# Shaping an antibody against glycine cleavage protein H

The target is glycine cleavage system protein H from Crossiella, possibly just one domain of it. The binder, an antibody Fv, meets it at a site made of strands, loops and a short stretch of helix.

Target sequence: MFVGHQTLRFTRDHTWVRLQGDTLRVGLTEVLTGGLTGLVEVGLPPLGGALHLLAPCGFLATRTWFGDLFTPAAGLVSERNELLFEDPGLVVRDPYESGWLFELRHTGDPLAGTLDGADYLELVSQVL

Starting antibody: VH: EVQLLESGGGVVQPGGSLRLSCAASGFTFKNYSMNWVRQAPGRGLEWVSAIYDSGGYTYYADSVKGRFTISRDNSKNTLYLQMNSLRAEDTAVYYCAKDNYYSYGGWKAIYIDYWGQGTLVTVSS VL: DIVMTQSPLSLPVTPGEPASISCRSSQSLYNIFFGNFLDWYLQKPGQSPQLLIYLASYRESGVPDRFSGSGSGTDFTLKISRVEAEDVGVYYCMQSLTDTDTFGQGTRLEIK

A model of the two together, with the target as the first chain:
Amino acid sequence: MFVGHQTLRFTRDHTWVRLQGDTLRVGLTEVLTGGLTGLVEVGLPPLGGALHLLAPCGFLATRTWFGDLFTPAAGLVSERNELLFEDPGLVVRDPYESGWLFELRHTGDPLAGTLDGADYLELVSQVL
Amino acid sequence: EVQLLESGGGVVQPGGSLRLSCAASGFTFKNYSMNWVRQAPGRGLEWVSAIYDSGGYTYYADSVKGRFTISRDNSKNTLYLQMNSLRAEDTAVYYCAKDNYYSYGGWKAIYIDYWGQGTLVTVSS
Amino acid sequence: DIVMTQSPLSLPVTPGEPASISCRSSQSLYNIFFGNFLDWYLQKPGQSPQLLIYLASYRESGVPDRFSGSGSGTDFTLKISRVEAEDVGVYYCMQSLTDTDTFGQGTRLEIK
């Protein structure tokens, strides 16, 4: 549950980010993953690919609803969770640990526009 | 104008095979997921199968798993249903059906918005 | 599979009067992003089905505003404020929350 992850930052698109030096790890919050019944595919950006704000970098798909992934920050993809290609269900079962998506080497302020846990909880409680 | 035209129906004995086709026009076929839905004579609707726009993922009702194969050829704007090991309970009008998208932010949900005219499959001894 | 149960199964109506059709699902159809994955279809005599309402309450383009959908969770209703002769046929609800779509058994609307 994201409430116990005080070192994480969050986005309005229901991603979490963990900053470690110049590397940012990205995943999905349980708010989004709780709706991914029957997740069939996670599309991840290519290694070494340049990610741009507001441009799609991947996708999530169930049979009946799907969406583009957007990066929380610009940068170059340094790692991907390739376990998701054969077991996309990791995203749902363990969203904050083994269900991570990709890492990037960021430039600028990678946390600009992100929410802390308290602000994210407030956002989610308005929807729920 | 969206048009979906099914063909390939007919009379077949139990255990036989048929291949249904659905010719699509009036929309960019490769951008939309597609379905087969059937209706036994005098009965209600039963969803049979679905396929993603790319053809990369397919879905089947339990009643047809292992016997039916959905496929598509995006270069020919055509949806297919290969039906093997046919049974009497497979007797129905088979509809080709197109999904549409409802968008919320960067997310989309699908719903069936157009149905073809149907093609009759009769499985009888 | 999610079981969809419609009532009534037969609905005779005088033209100009309202009609109401109920659809109940065996589990909630609610999704935090889209609301309820519940659609309504009409199959007129001798025709293929046509979409009326998607996501519980959105009217498809070209559908008269006398048709409205409502409900949430497990209970859904299609209302026709004033039935016209062209509205005769069988009405189906369908859920698409899971990877297997399922239909209700249908409600036959007839002019009496």

Nothing here is measured in a lab: every structure and outcome is computed. Antibody residues carry H: (heavy) or L: (light) and are numbered sequentially along each chain. Residues without a prefix belong to the target.

At the start, the antibody grips Arg63, Thr64, Trp65 and Phe66, with Val40, Glu41 and Leu32 on the flanks. Each candidate edits the incumbent, the best design so far, and is compared with it.

## Around Arg63 and Thr64

Q: Does arginine in place of both H:Tyr57 and H:Tyr59, with phenylalanine in place of H:Ile110, help or hurt?

A: It is predicted to hurt. In the incumbent, both tyrosines touch Val40, H:Tyr57 hydrogen-bonds to Glu41, and H:Tyr59 lies against Arg63, where another positive charge may be unwelcome. The candidate has no reliable pose, so the cause stays uncertain.

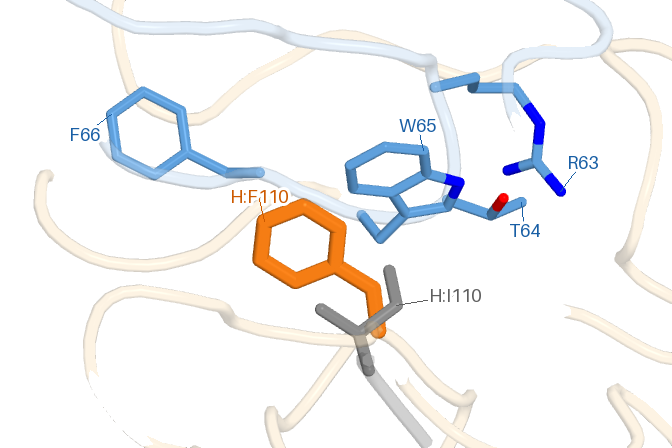
Phenylalanine in place of H:Ile110 near Arg63 through Phe66, with the old side chain gray, the new one orange and the target blue. These views use one predicted model apiece and draw its polar contacts as dashes; a bond that most other predictions lack is treated as absent in the text.

Q: Should threonine in place of L:Ile32, glutamine in place of L:Phe37 and glycine in place of L:Asp101 go into affinity maturation?

A: No; together they are expected to undermine binding. L:Ile32 only grazes the target, but the other edits remove a ring from Trp65 and a salt bridge from Arg63. Either loss could explain why no dependable complex emerges.

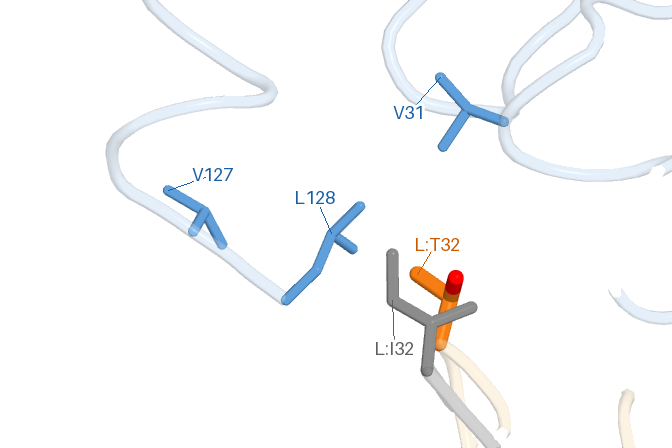
Threonine in place of L:Ile32, near Val31 and Leu128.

Q: What follows from valine in place of both H:Tyr57 and H:Ile110, with proline in place of L:Leu97?

A: Predicted binding weakens, and the pose is unresolved. Valine cannot make the tyrosine's hydrogen bond to Glu41 and offers Thr64 less surface than isoleucine, while proline may distort CDR-L3.

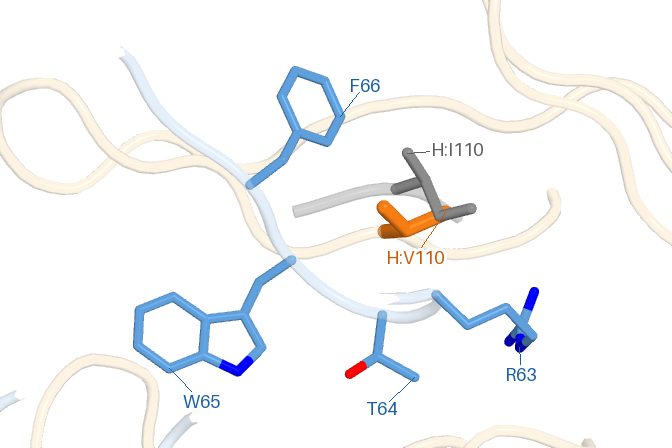
Valine in place of H:Ile110, near Thr64 and Phe66.

Q: Does serine in place of H:Tyr101, arginine in place of H:Ile110, threonine in place of L:Phe37 and glutamate in place of L:Asp101 help or hurt?

A: The set is predicted to hurt badly. It strips rings from Phe66 and Trp65, puts a charge by Thr64 and lengthens Arg63's salt-bridge partner. Without a trustworthy pose, these effects cannot be separated.

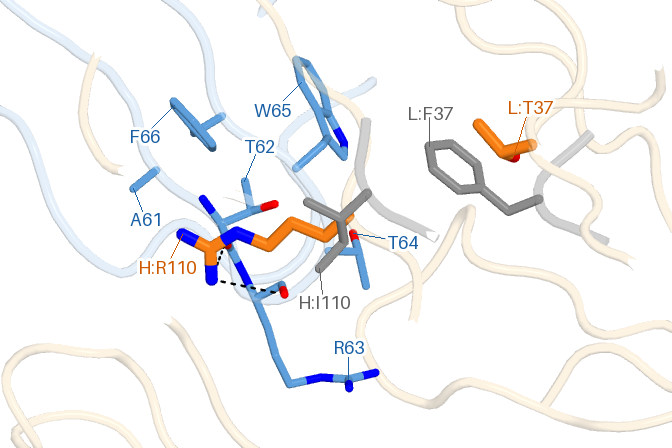
Arginine in place of H:Ile110 and threonine in place of L:Phe37, along Ala61 through Phe66.

## The aromatic contacts and their neighbors

Q: Should phenylalanine in place of H:Tyr101 go forward?

A: Optional; predicted binding is about the same, and the incumbent stays. Either ring rests against Phe66, suggesting that the hydroxyl adds little.

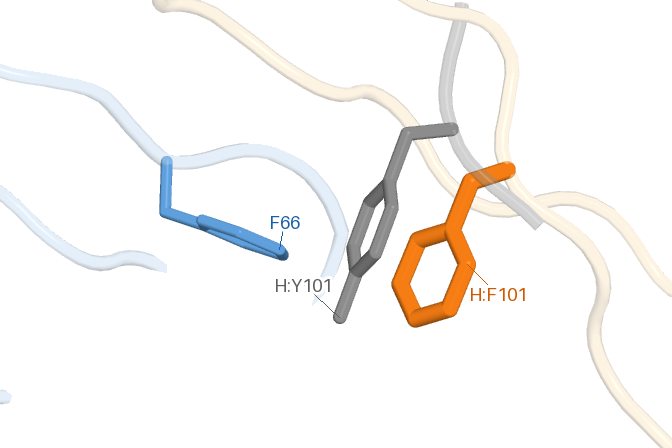
Phenylalanine in place of H:Tyr101, beside Phe66.

Q: What comes of leucine in place of both H:Asn35 and L:Phe34, isoleucine in place of L:Leu97 and tyrosine in place of L:Asp99?

A: Computed binding becomes much weaker, with no settled pose. H:Asn35 and L:Asp99 both hydrogen-bond to Arg63 in the incumbent, so greasier, bulkier replacements may spoil its pocket. Trp65 also loses an aromatic neighbor.

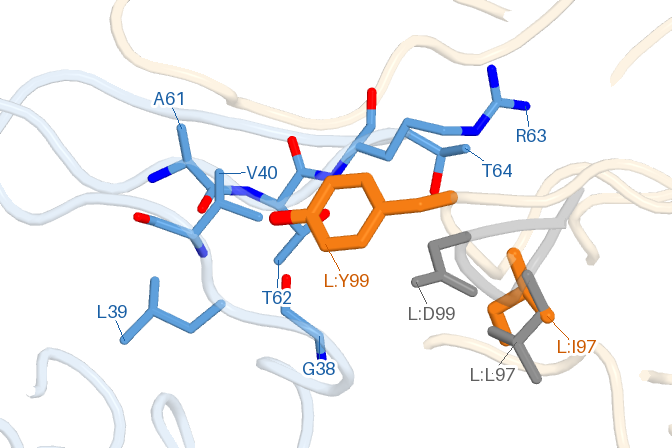
Tyrosine in place of L:Asp99 and isoleucine in place of L:Leu97, overlaid on the earlier pose near Thr62, Arg63 and Thr64.

Q: Does methionine in place of H:Tyr52, arginine in place of L:Phe34 and serine in place of L:Asp99 help or hurt?

A: It hurts greatly in the prediction. H:Tyr52 touches Val40 and Arg63 and hydrogen-bonds to the Thr62 backbone, a combination methionine is unlikely to reproduce. An acid by Arg63 and a ring by Trp65 go too, and the complex cannot be modelled reliably.

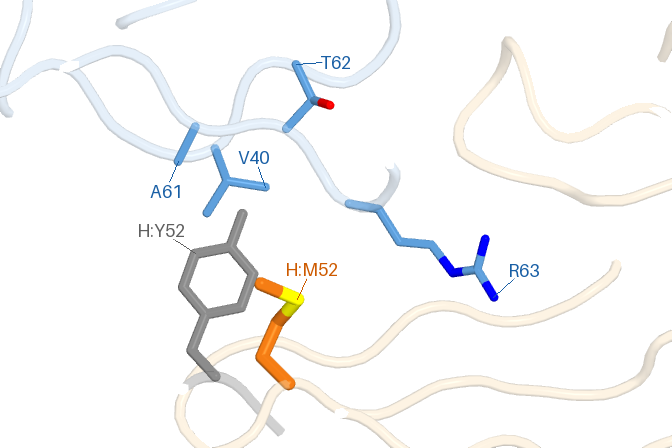
Methionine in place of H:Tyr52, near Val40, Thr62 and Arg63.

Q: Should glutamate in place of H:Tyr57, isoleucine in place of H:Ala109 and tryptophan in place of L:Phe33 advance?

A: No; they are expected to undermine binding severely. Glutamate could repel Glu41, and the two larger side chains could crowd Trp65. The pose is too uncertain to check either idea.

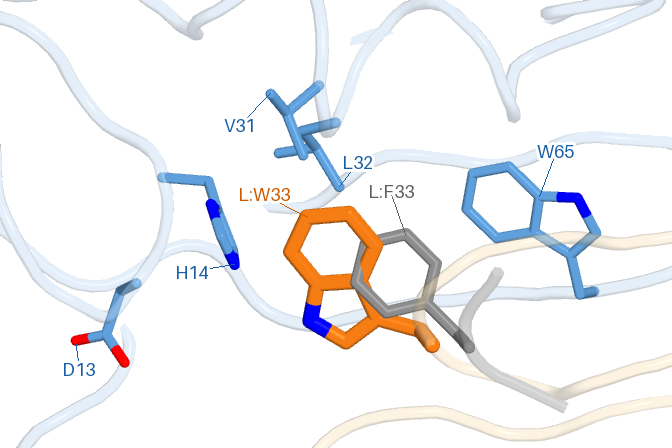
Tryptophan in place of L:Phe33, near His14, Leu32 and Trp65.

## From Thr37 to Asp68

Q: What does isoleucine in place of L:Leu97 do on its own?

A: Predicted binding becomes stronger, making this the incumbent. Leucine only brushes Thr64, while isoleucine also brushes Thr37. Its branch nearer the backbone may fit better, though such light contacts explain little. Its companions probably caused the earlier loss that included it.

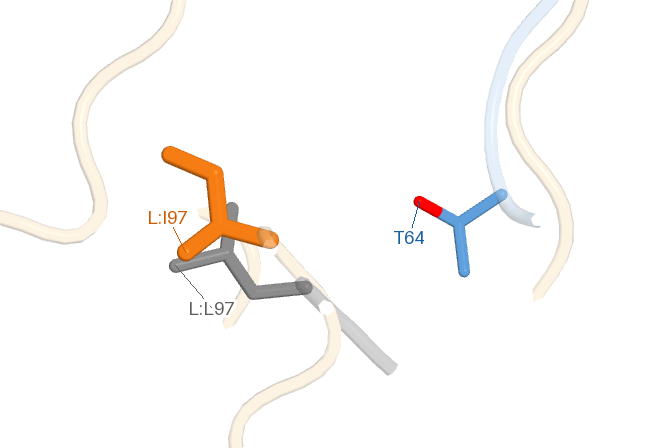
Isoleucine in place of L:Leu97, beside Thr64.

Q: Does phenylalanine in place of both H:Tyr59 and H:Trp107, proline in place of H:Lys108 and isoleucine in place of L:Phe33 help or hurt?

A: The modelled effect is very harmful, leaving no credible pose. H:Trp107 spans Leu60, Trp65, Phe66 and Gly67, and a smaller ring probably covers less, as may isoleucine at Leu32. Proline lacks an amide hydrogen and could disrupt the backbone pairing with Phe66.

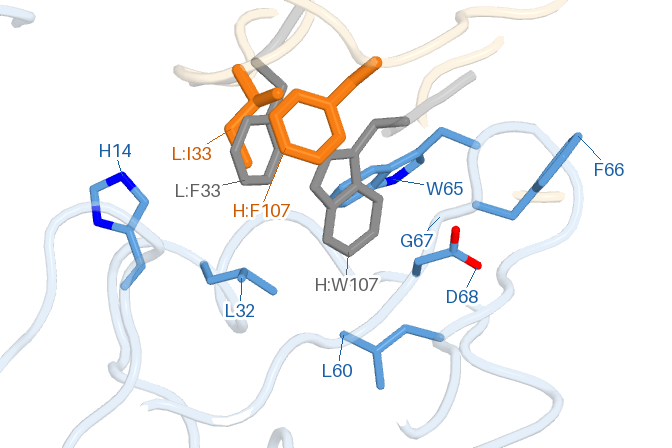
Phenylalanine in place of H:Trp107 and isoleucine in place of L:Phe33, overlaid on the earlier pose near Leu32, Leu60 and Trp65.

Q: Should threonine in place of H:Lys108, phenylalanine in place of H:Ile110 and histidine in place of L:Asn31 go forward?

A: Yes; they boost predicted binding greatly, and all three enter the incumbent. The backbone hydrogen bonds to Phe66 and Thr64 survive, and threonine generally suits such strand-like pairing. H:Phe110 adds contact with Phe66, while L:His31 keeps Trp65 and reaches Leu36.

Elsewhere, H:Trp107 gains Leu36, L:Tyr30 gains Gly35 and H:Tyr52 bonds to the Arg63 backbone. H:Tyr57 and H:Tyr59 release Val40, and the hydrogen bond to Glu41 goes. No single edit can claim the improvement.

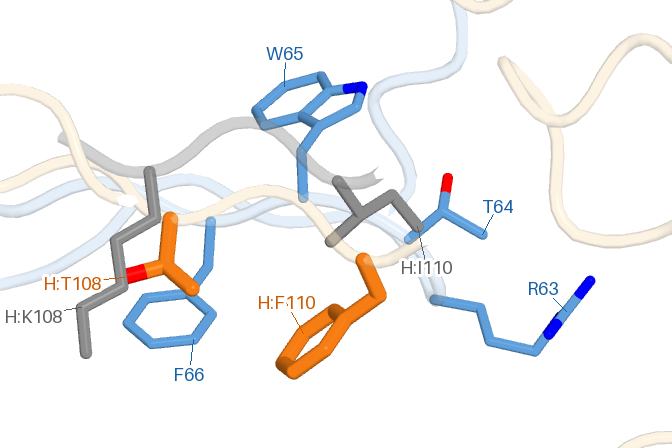
Phenylalanine in place of H:Ile110 and threonine in place of H:Lys108, along Arg63 through Phe66.

Q: What results from serine in place of both H:Gly106 and L:Thr100, with leucine in place of L:Ile97?

A: Computed binding becomes far weaker. H:Ser106 loses glycine's backbone hydrogen bond to Asp68, and leucine gives up Thr37, undoing an earlier gain. L:100 has no steady contact either way. Some contacts with Arg63 and Leu36 fade, despite new ones with Val40 and His14.

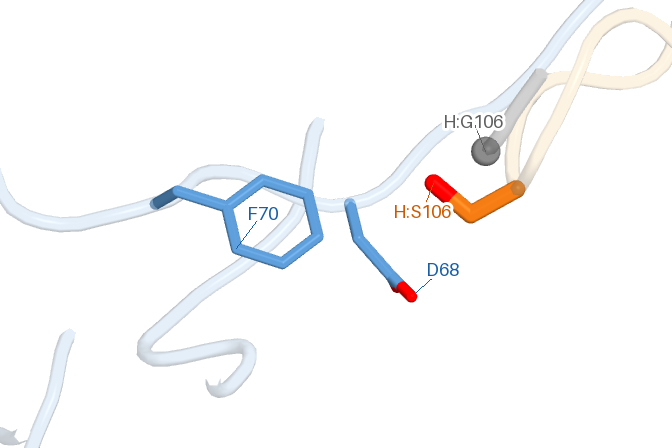
Serine in place of H:Gly106, near Asp68 and Phe70.

Q: Does serine in place of H:Gly106, proline in place of H:Phe110 and valine in place of L:Ile32 help or hurt?

A: It is predicted to hurt sharply, and the pose becomes unreliable. Proline removes the ring touching Thr64 and Phe66 and may break the backbone bond to Thr64. The other edits alter residues that bond to Asp68 and Gly35, so blame is uncertain.

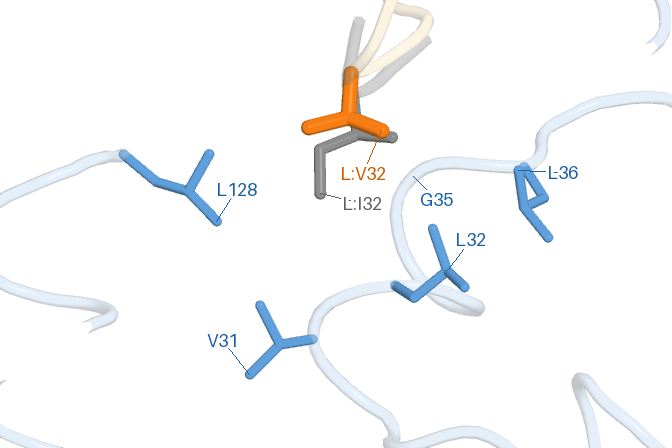
Valine in place of L:Ile32, overlaid on the earlier pose near Val31, Leu32 and Gly35.

## The edges of the site and CDR-L3

Q: Should aspartate in place of H:Asn31, arginine in place of H:Tyr57, serine in place of H:Gly106 and valine in place of L:Ile32 advance?

A: Yes; the set improves predicted binding and becomes the incumbent. H:Tyr57 by now only skims Glu41, whereas arginine forms a salt bridge with it, a plausible source of the gain. H:Ser106 trades the backbone bond for contact with Asp68 and Phe70. L:Val32 keeps its bond to Gly35 but releases Val31 and Leu32, L:His31 loses Leu36, and H:Asp31 makes no lasting contact.

Three of these edits appear in earlier losing candidates, so their value may depend on their company.

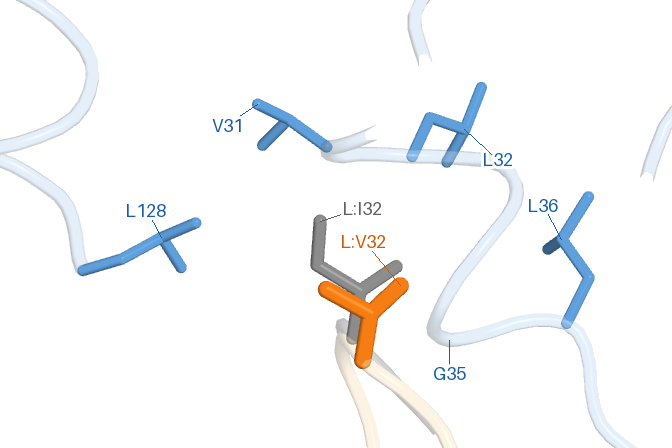
Valine in place of L:Ile32, near Leu32, Gly35 and Leu36.

Q: What consequence does tyrosine in place of L:Ser96 have?

A: Essentially none; predicted binding holds, and serine stays. Both residues touch Thr64 and hydrogen-bond to it through their backbone, which may explain the tolerance.

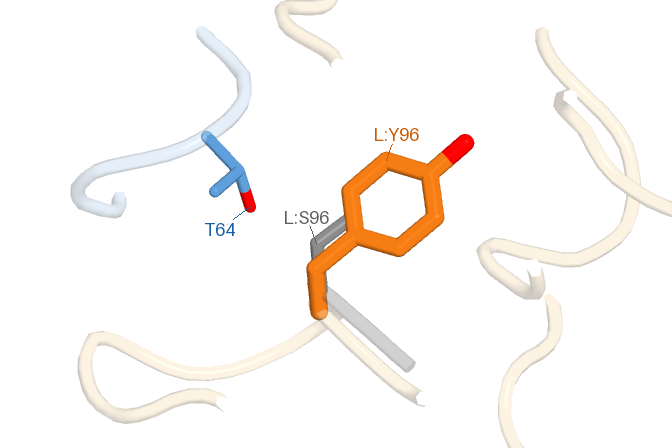
Tyrosine in place of L:Ser96, beside Thr64.

Q: Does arginine in place of H:Ser54, phenylalanine in place of L:Tyr30 and leucine in place of L:Ile97 help or hurt?

A: The prediction is a large loss. Both light-chain positions loosen their hold on Thr37, and L:Val32 lets go of Gly35, suggesting that this edge slips. H:Trp107 also loses Leu36, and new contacts with Trp65 and His14 do not appear to compensate. H:54 engages nothing steadily, before or after.

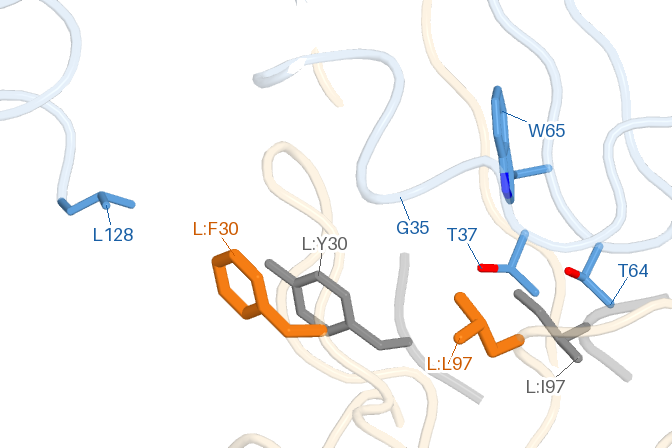
Leucine in place of L:Ile97 and phenylalanine in place of L:Tyr30, near Gly35, Thr37 and Thr64.

Q: Should valine in place of H:Ser103, lysine in place of L:Phe33 and serine in place of L:Thr100 go forward?

A: No; they are expected to weaken binding. Lysine hardly reaches the hydrophobic Leu32 that phenylalanine covers. H:Trp107 loses Leu36 and Leu60, and H:Tyr52 loses its bond to the Arg63 backbone. The other two positions have little or no contact, making lysine the likeliest cause.

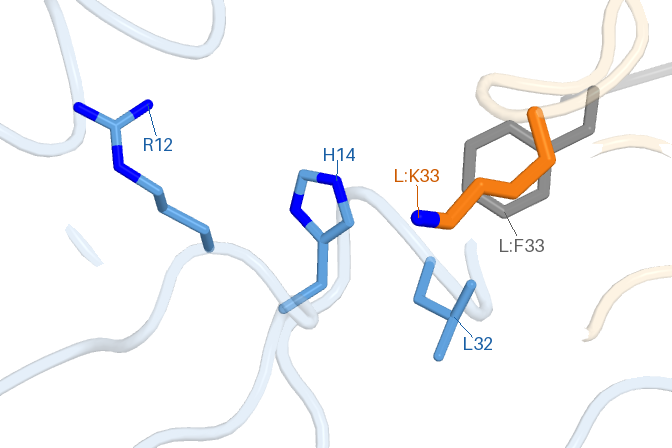
Lysine in place of L:Phe33, near Arg12, His14 and Leu32.

## What the target wants

The best design carries H:Asp31, H:Arg57, H:Ser106, H:Thr108, H:Phe110, L:His31, L:Val32 and L:Ile97. It has a confident modelled interface and far better predicted binding than the start.

Final antibody: VH: EVQLLESGGGVVQPGGSLRLSCAASGFTFKDYSMNWVRQAPGRGLEWVSAIYDSGGRTYYADSVKGRFTISRDNSKNTLYLQMNSLRAEDTAVYYCAKDNYYSYGSWTAFYIDYWGQGTLVTVSS VL: DIVMTQSPLSLPVTPGEPASISCRSSQSLYHVFFGNFLDWYLQKPGQSPQLLIYLASYRESGVPDRFSGSGSGTDFTLKISRVEAEDVGVYYCMQSITDTDTFGQGTRLEIK

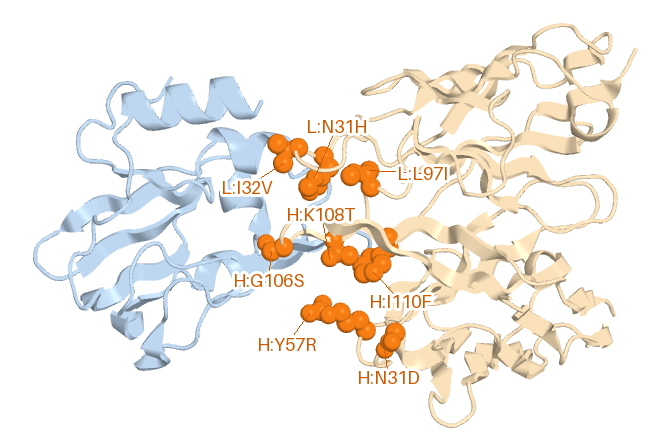
The final complex, with the target pale blue, the binder pale orange and side chains that differ from the start as orange spheres.

The predictions favor enclosing Arg63 with aromatics (H:Trp47, H:Tyr52, H:Tyr59) and acids (L:Asp99, L:Asp101). They favor backbone pairing from H:Thr108 and H:Phe110 to Phe66 and Thr64, and large rings over the hydrophobic patch: H:Trp107 across its middle, L:Phe34 and L:Phe37 on Trp65, and L:Phe33 on Leu32.

At the edges, they favor isoleucine over leucine at L:97, the only improvement tested alone. The best design also holds Gly35 and Thr37 through L:Tyr30 and L:Val32, and offers Glu41 a positive partner at H:57. H:101 tolerates phenylalanine, and L:96 tolerates tyrosine.

Though drawn from grouped edits, the predictions argue against proline in the paired stretch of CDR-H3, against disturbing Arg63's polar partners, and against small or charged replacements for the rings on Trp65 and Leu32.